The target is a bacterial DUF4325 domain-containing protein.

Target sequence: MNTIIISQFSNEAASKTKGLILREHIEKFLSANEECITVDFKGITRFASPFFNNSFSALALIYGFSVIRSIHLINIDEVGRMTYETSLSNAEMVSDHPEQINQINQIIENTPKKVML

Starting minibinder sequence: ESVRERMEALIRFARQNPKGPEEMAEAIREALEELRKIEEEMEEAKEEGDEEKLERLEYEGEDVFDKLFSKIMKLLLQ

A model of the two together, with the target as the first chain:
């Protein structure tokens, strides 16, 4: 059983840093051509897109969206599932429609910079 | 770039490509109100020196941007 338990390394599924940790765990299984990967969210009640953007979605751009969507998410509440779906859907739309992204990037690039944060 | 700067650029892009204008305007209004509330709370957290709350609010701002991006792109691609 290839199960990754989020609560072993994080109290929440929100930050980029914790997302990169999950990415590393999943990638170990993917690079070894392991199947039936499960990610267990038991005890996790806070969710934010940087976590998913830097884990599932980053891997989907490398390994393919159908591969990443085959990963089982268990014990995840509706907020978490919606955050996951939004992240993955956005990444897929970006991957499938690079012209729209170029237009957005050009708009951002031409906007006067204020303060880098 | 700040979340507000990226949000404003996304909104300018959306207004140049008007599909579903009533639905798009509602999505934009909701996102801007959510971001305004987050920015207000961030100023309070800064005044209190609450670094953990400030970090969480930054993540919430990213959620607002991603939700608006999703709504706009779905309207443009329909």
């Amino acid at each position: 059983m290839n199960t990754i338990i989020i609560s072993q390394f994080s109290n929440e599924a929100a930050s980029k840093t914790k997302g990169l940790i999950l990415r590393e765990h999943i990638e170990k299984f993917l690079s070894a051509n392991e199947e039936c990967i499960t990610v267990d969210f038991k005890g996790i009640t806070r969710f934010a897109s940087p976590f998913f953007n830097n884990s599932f979605s980053a891997l989907a751009l490398i390994y393919g969206f159908s591969v990443i969507r085959s990963i089982h998410l268990i014990n995840i509440d509706e907020v978490g599932r919606m955050t996951y779906e939004t992240s993955l859907s956005n990444a897929e739309m970006v991957s499938d429609h690079p012209e729209q992204i170029n237009q957005i990037n050009q708009i951002i690039e031409n906007t006067p910079k204020k303060v880098m944060l | 770039e700040s979340v507000r700067e990226r949000m404003e650029a996304l909104i300018r892009f959306a207004r140049q490509n008007p599909k579903g204008p009533e639905e798009m305007a509602e999505a934009i209004r909701e996102a801007l109100e959510e971001l305004r509330k987050i920015e207000e709370e961030m100023e309070e957290a800064k005044e209190e020196g609450d670094e953990e709350k400030l970090e969480r609010l930054e993540y919430e701002g990213e959620d607002v941007f991603d939700k608006l991006f999703s709504k706009i792109m779905k309207l443009l691609l329909q």

All structures and outcomes here are computational predictions, not experimental measurements.

## Variant 1: Glu8→Lys + Phe69→Asn

Q: The binder's Glu8 has no steady partner on the target, while its Phe69, on helix 3, rests against target Asn90, Val94, Ile101 and Ile104. What does Glu8→Lys + Phe69→Asn do?

A: The variant ranks far lower, so the starting sequence remains the working design. No reliable bound arrangement emerges. Taking an aromatic ring out of a mostly hydrophobic patch is the likely cause, though the two mutations are not tested separately.

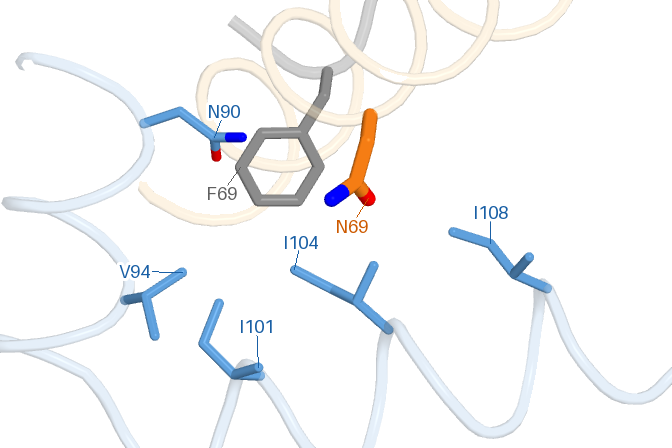
Phe69→Asn, with the old side chain in gray, the new one in orange, and target Asn90, Val94, Ile101, Ile104 and Ile108 in blue. These views use one predicted model apiece and draw its polar contacts as dashes; the description keeps to bonds found in a majority of the models.

## Variant 2: Glu5→Gln + Gln16→Met

Q: On binder helix 1, Glu5 grazes target Lys114, and Gln16 just reaches target Ile107. How does Glu5→Gln + Gln16→Met fare?

A: Predicted binding is essentially unchanged, and neither mutation is kept. Gln5 makes no lasting contact, Met16 still only brushes Ile107, and binder Arg12 now leans on that isoleucine. Both mutated positions seem too peripheral to matter much here.

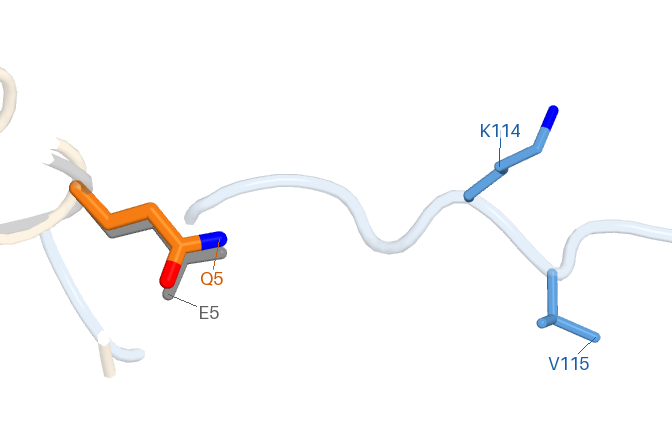
Glu5→Gln, with target Lys114 and Val115.

## Variant 3: Arg12→Thr + Met73→Asn

Q: Binder Arg12 hydrogen-bonds to target Thr111, and binder Met73 lies against target Met93 and Gln100. What happens with Arg12→Thr + Met73→Asn?

A: The pair is expected to hurt badly and is dropped. The binder can no longer be placed on the target with confidence. A short, polar asparagine probably cannot replace methionine's hydrophobic packing, but the change at position 12 may also contribute.

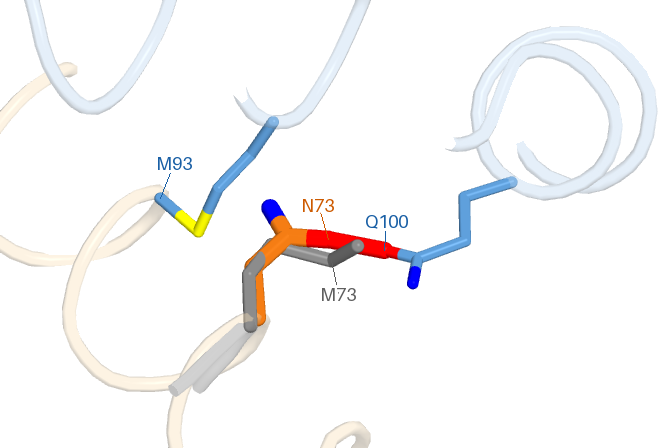
Met73→Asn, with target Met93 and Gln100.

## Variant 4: Ala9→Tyr

Q: The binder's small Ala9 sits against target Ile108. What is the effect of Ala9→Tyr?

A: This variant is predicted to bind more weakly, so alanine stays. Tyr9 reaches target Pro112 and Lys114 and hydrogen-bonds to the Lys114 backbone. Meanwhile, binder Arg12 loses its bond to target Thr111, and binder Phe69 loses touch with target Ile101. The bulky ring may win its new contacts by disturbing the fit elsewhere.

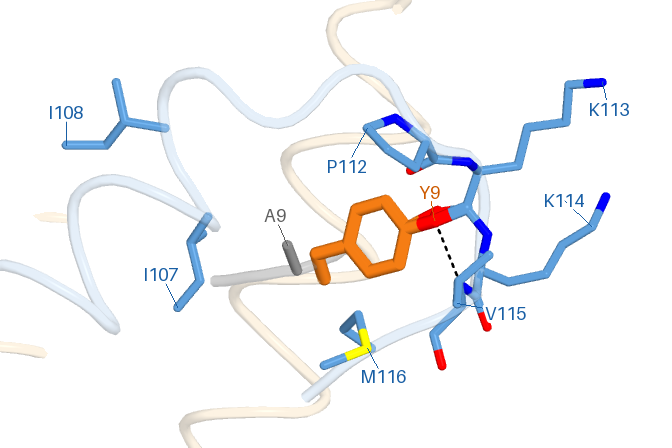
Ala9→Tyr, with target Ile107, Ile108 and the stretch from Pro112 to Met116.

## Variant 5: Glu1→Ser

Q: Glu1, at the binder's N-terminus, makes only glancing contact with target Ile108. Does Glu1→Ser change anything?

A: It is predicted to be harmless but offers no clear gain, and is not adopted. Ser1 has no steady target contact, as might be expected at a loose chain end. Binder Met73 picks up a contact with target Ile104, to no evident benefit.

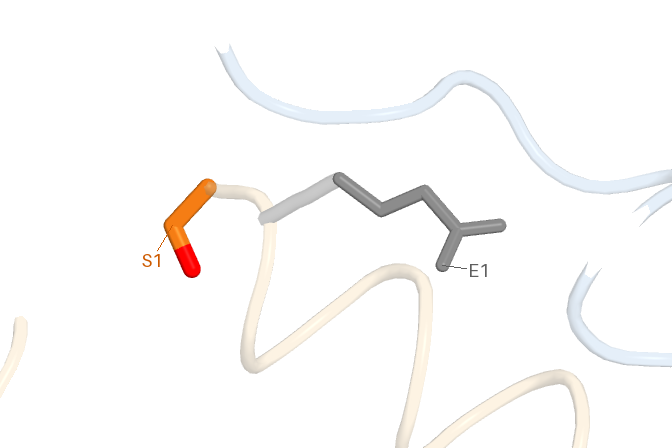
Glu1→Ser, with the old binder laid onto the new pose and no target residue near enough to draw.

## Variant 6: Tyr59→Asp + Phe69→Val

Q: Binder Tyr59 covers target Ala14, Ser15 and Ala48, while binder Phe69 meets target Asn90, Val94, Ile101 and Ile104. Where does Tyr59→Asp + Phe69→Val land?

A: Predicted binding is sharply reduced, and the working design stands. There is no trustworthy model of the complex. Valine is hydrophobic but may be too small to fill the phenylalanine's space. That reading fits variant 1, although Asp59 could share the blame.

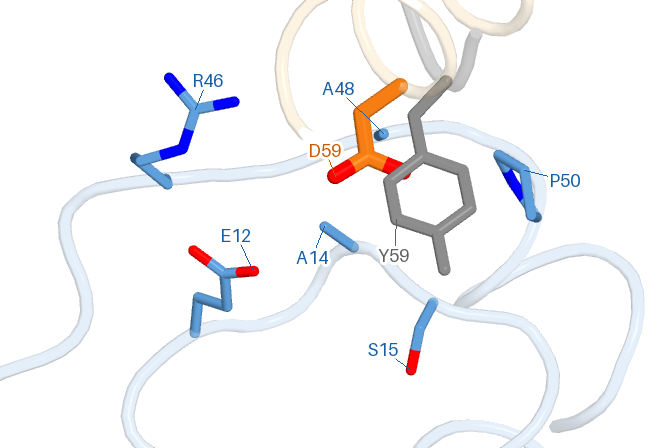
Tyr59→Asp, with the variant laid onto the earlier design's pose, beside target Glu12, Ala14, Ser15, Arg46, Ala48 and Pro50.

## Variant 7: Phe13→Leu + Arg56→Gly

Q: Binder Phe13 lies along target Gln100, Gln103, Ile104 and Ile107. Binder Arg56 presses against target Arg46, although both are positive. What comes of Phe13→Leu + Arg56→Gly?

A: The combination is predicted to be harmful and is set aside. Leu13 keeps the old contacts except Gln100, and Gly56 hardly reaches Arg46. Binder Ala9, Arg12 and Phe69 also lose contact with target Ile108, Thr111 and Ile101, respectively. Thinner packing, or glycine's tendency to loosen a helix, may outweigh any relief from charge repulsion.

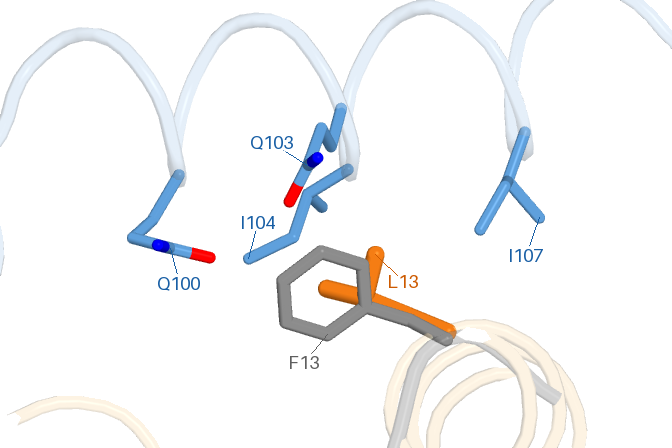
Phe13→Leu, with target Gln100, Gln103, Ile104 and Ile107.

## Variant 8: Glu5→Gln + Met73→Ile

Q: Binder Glu5 skims target Lys114, and binder Met73 contacts target Met93 and Gln100. How does Glu5→Gln + Met73→Ile compare?

A: It ranks lower and is not kept. Ile73 touches target Met93, Ile101 and Ile104, and binder Ser70 gains a hydrogen bond to target Asn90. However, binder Arg12, Phe69 and Leu77 let go of target Thr111, Ile101 and Met93, respectively. Since Gln5 is tolerated in variant 2, suspicion falls on isoleucine, whose branched shape may fit less easily than flexible methionine.

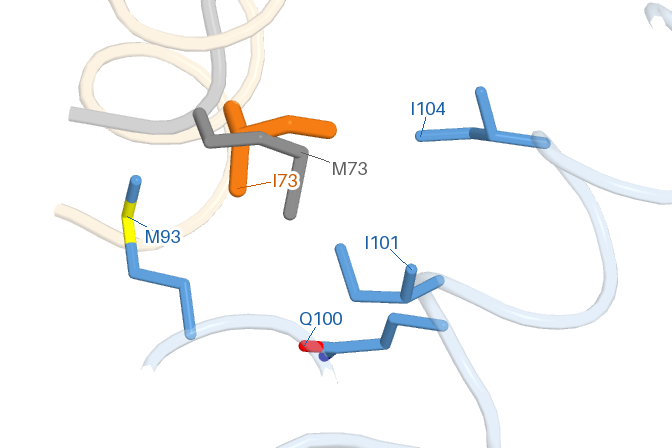
Met73→Ile, with target Met93, Gln100, Ile101 and Ile104.

## Variant 9: Asp66→Asn

Q: Binder Asp66 hydrogen-bonds to target Ser49 and Asn53 and shares a backbone hydrogen bond with target Asn90. What does removing its charge with Asp66→Asn do?

A: The mutation is expected to hurt, so aspartate remains. Asn66 still touches Ser49 and keeps the bond with Asn90, but the hydrogen bonds to Ser49 and Asn53 vanish, as does binder Arg12's bond to target Thr111. The site seems to need a carboxylate, in which both oxygens accept hydrogen bonds.

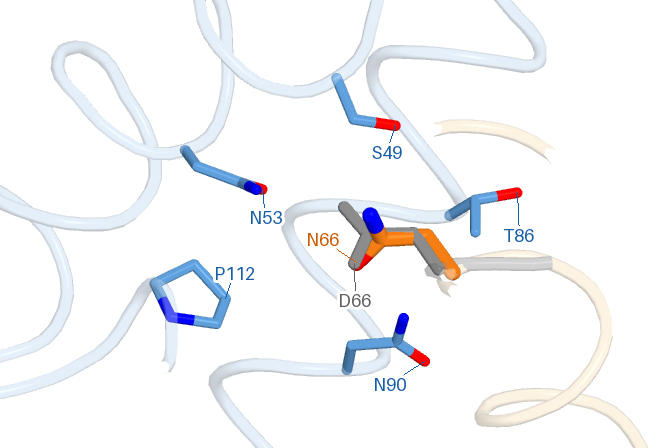
Asp66→Asn, with target Ser49, Asn53, Thr86, Asn90 and Pro112.

## Variant 10: Asp63→Asn

Q: Binder Asp63 rests on target Ala48 and hydrogen-bonds to the backbone and side chain of target Ser49. What does removing its charge with Asp63→Asn do?

A: Predicted binding is improved, and Asn63 joins the working design. It stays against Ala48 and hydrogen-bonds to the backbone of both target Phe47 and Ser49. Unlike aspartate, asparagine can donate a hydrogen bond as well as accept one, which probably lets it satisfy a backbone carbonyl here.

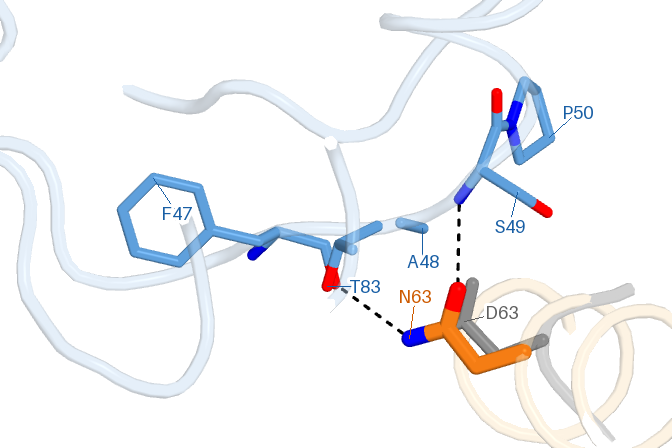
Asp63→Asn, with target Phe47, Ala48, Ser49, Pro50 and Thr83.

## Variant 11: Gln16→Ile + Glu62→Asn

Q: Binder Gln16 lightly touches target Ile107, and binder Glu62 lies against target Pro50. What follows from Gln16→Ile + Glu62→Asn?

A: The variant is predicted to bind far more weakly and is discarded. With no dependable bound structure, contacts cannot explain the drop. Asparagine is shorter than glutamate and less suited to a helix, but a branched residue at position 16 could also be responsible.

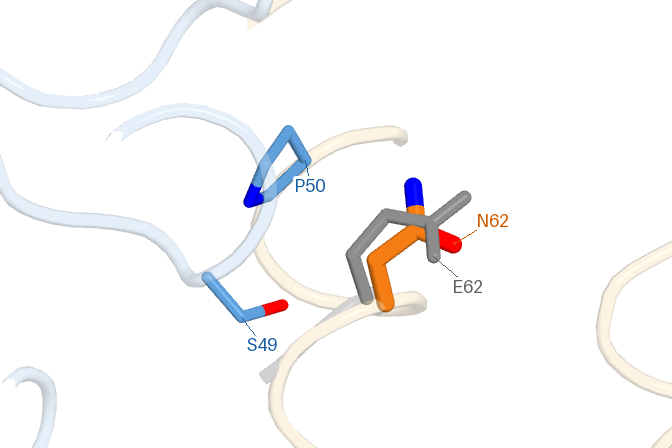
Glu62→Asn, with target Ser49 and Pro50.

## Variant 12: Glu5→Asp + Ala9→Leu

Q: In the working design, Glu5 has no steady target contact, and Ala9 only brushes target Ile107, Ile108 and Thr111. How does Glu5→Asp + Ala9→Leu do?

A: It ranks about level, and neither mutation carries forward. Asp5 finds no partner, Leu9 settles against Ile107, and binder Arg12 loses its bond to Thr111. The gain and loss may cancel, or both may be minor.

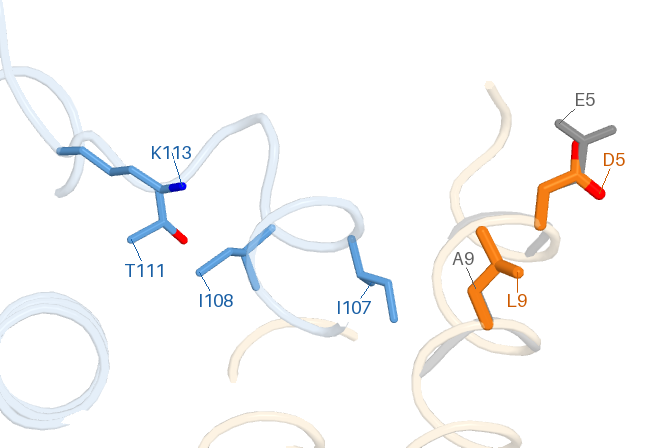
Glu5→Asp + Ala9→Leu, with target Ile107, Ile108, Thr111 and Lys113.

## Variant 13: Arg12→Gln + Tyr59→Glu

Q: Binder Arg12 hydrogen-bonds to target Thr111, and binder Tyr59 now covers target Ala14, Ser15, Ala48 and Pro50. What happens with Arg12→Gln + Tyr59→Glu?

A: This variant is predicted to bind far more tightly and becomes the working design. Gln12 lies against target Ile107. Glu59 keeps contact with Ala14 and Ser15 and forms a salt bridge with target Arg46, despite the negative target Glu12 nearby. Binder Glu1 and Ala9 gain packing against target Ile108 and Ile107, respectively, while binder Phe13 trades target Ile107 for Gln100. The salt bridge is an appealing explanation, but helix 1 may also fit better, and neither mutation can take sole credit.

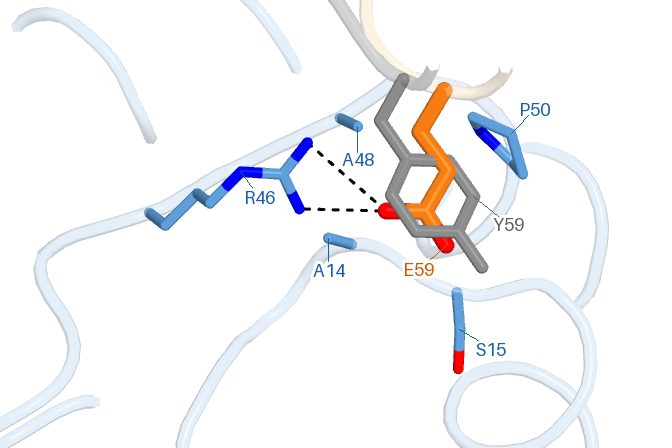
Tyr59→Glu, with target Ala14, Ser15, Arg46, Ala48 and Pro50.

## Variant 14: Phe13→Tyr

Q: Binder Phe13 now contacts target Gln100, Gln103 and Ile104. What does adding a hydroxyl with Phe13→Tyr do?

A: Predicted binding is about the same, so phenylalanine stays. Tyr13 retains those contacts, reaches target Ile107 and hydrogen-bonds to Gln100. The new bond may be worth little because it merely replaces bonds to water.

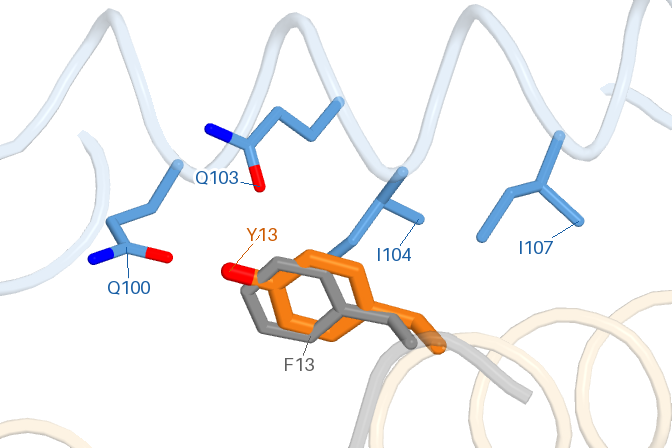
Phe13→Tyr, with target Gln100, Gln103, Ile104 and Ile107.

## Variant 15: Asn63→Phe

Q: Binder Asn63 touches target Ala48 and hydrogen-bonds to the backbone of target Phe47 and Ser49, plus the Ser49 side chain. How does Asn63→Phe fare?

A: It is predicted to be harmful and is not adopted. Phe63 sits against target Ala48, Ser49 and Thr83, but the hydrogen bonds are gone. At this position, matching polar groups appears to matter more than adding hydrophobic surface.

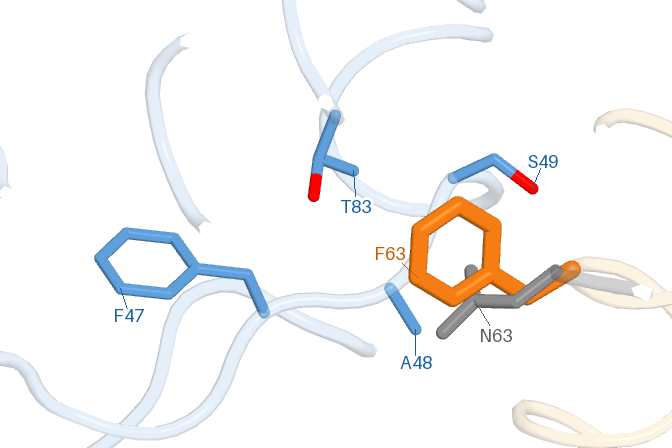
Asn63→Phe, with target Phe47, Ala48, Ser49 and Thr83.

## Variant 16: Asn17→Ser

Q: Asn17, in a binder loop, just grazes target Gln103. What is the effect of Asn17→Ser?

A: The mutation is expected to neither help nor hurt appreciably, and is left out. Ser17 has no consistent target contact, suggesting that this side chain contributes little to the interface.

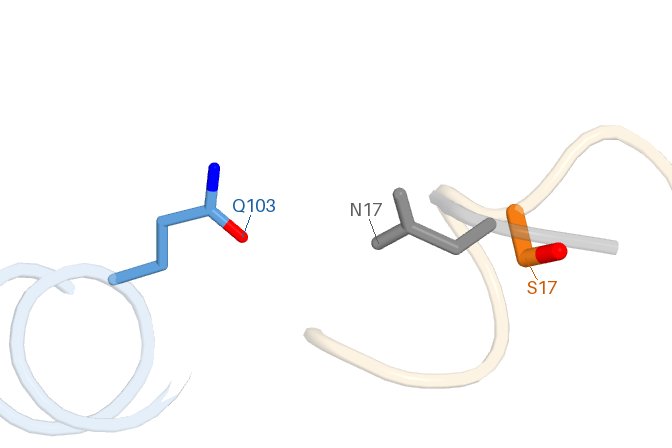
Asn17→Ser, with target Gln103.

## Variant 17: Gln12→Glu + Phe13→Tyr

Q: Binder Gln12 rests on target Ile107, and binder Phe13 on target Gln100, Gln103 and Ile104. Where does Gln12→Glu + Phe13→Tyr land?

A: It ranks lower, and the working design stands. Binder Glu12 still touches Ile107, while Tyr13 contacts Gln100, Gln103, Ile104 and Ile107 and hydrogen-bonds to Gln103. Tyrosine alone makes little difference in variant 14, so glutamate is the likelier cause, perhaps because a carboxylate is costly beside a hydrophobic side chain.

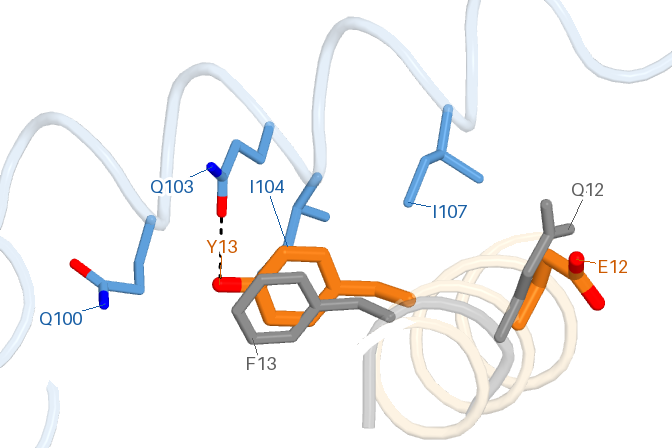
Gln12→Glu + Phe13→Tyr, with target Gln100, Gln103, Ile104 and Ile107.

## The final design

The best design is variant 13, which carries Arg12→Gln + Tyr59→Glu + Asp63→Asn. It ranks far higher than the start, and its interface is predicted with confidence.

Final sequence: ESVRERMEALIQFARQNPKGPEEMAEAIREALEELRKIEEEMEEAKEEGDEEKLERLEEEGENVFDKLFSKIMKLLLQ

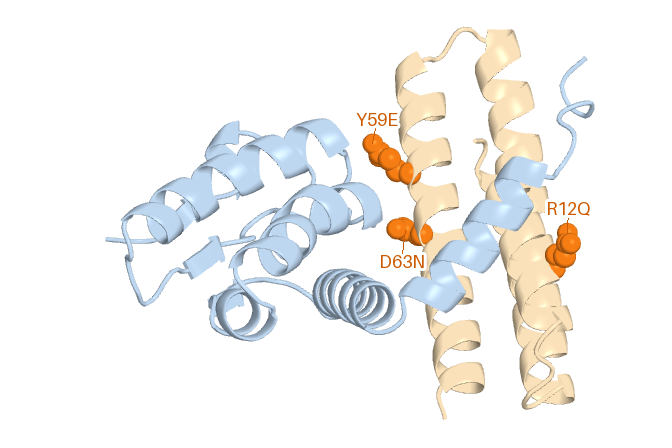
The whole final complex, with the target in pale blue, the binder in pale orange and the side chains that differ from the start as orange spheres.

## What this target wants from a binder

Along the first part of binder helix 3, the predictions favor closely matched polar groups. The clearest evidence is for Asn63, an amide facing the backbone of target Phe47 and Ser49, and Asp66, a carboxylate facing target Ser49 and Asn53. The same aspartate-to-asparagine swap is expected to help at the first and hurt at the second. In the final model, binder Glu59 and Glu60 pair with target Arg46, binder Arg56 pairs with target Glu12, and binder Glu62 rests on target Pro50, though none of these is tested alone.

Farther along, the predictions favor large hydrophobic side chains: binder Phe69 against target Val94 and Ile101, and binder Met73 against target Met93, with the untested binder Leu77 alongside. On helix 1, they favor an aromatic ring at position 13, neutral glutamine over glutamate at 12, and alanine or leucine at 9. Binder positions 1, 5 and 17 appear tolerant.

The predictions argue against tyrosine at binder position 9, phenylalanine at 63 and asparagine at 66. With less certainty, because these mutations come in pairs, they also argue against shrinking Phe13, Arg56, Glu62 or Phe69, or replacing Met73 with a short polar or branched side chain.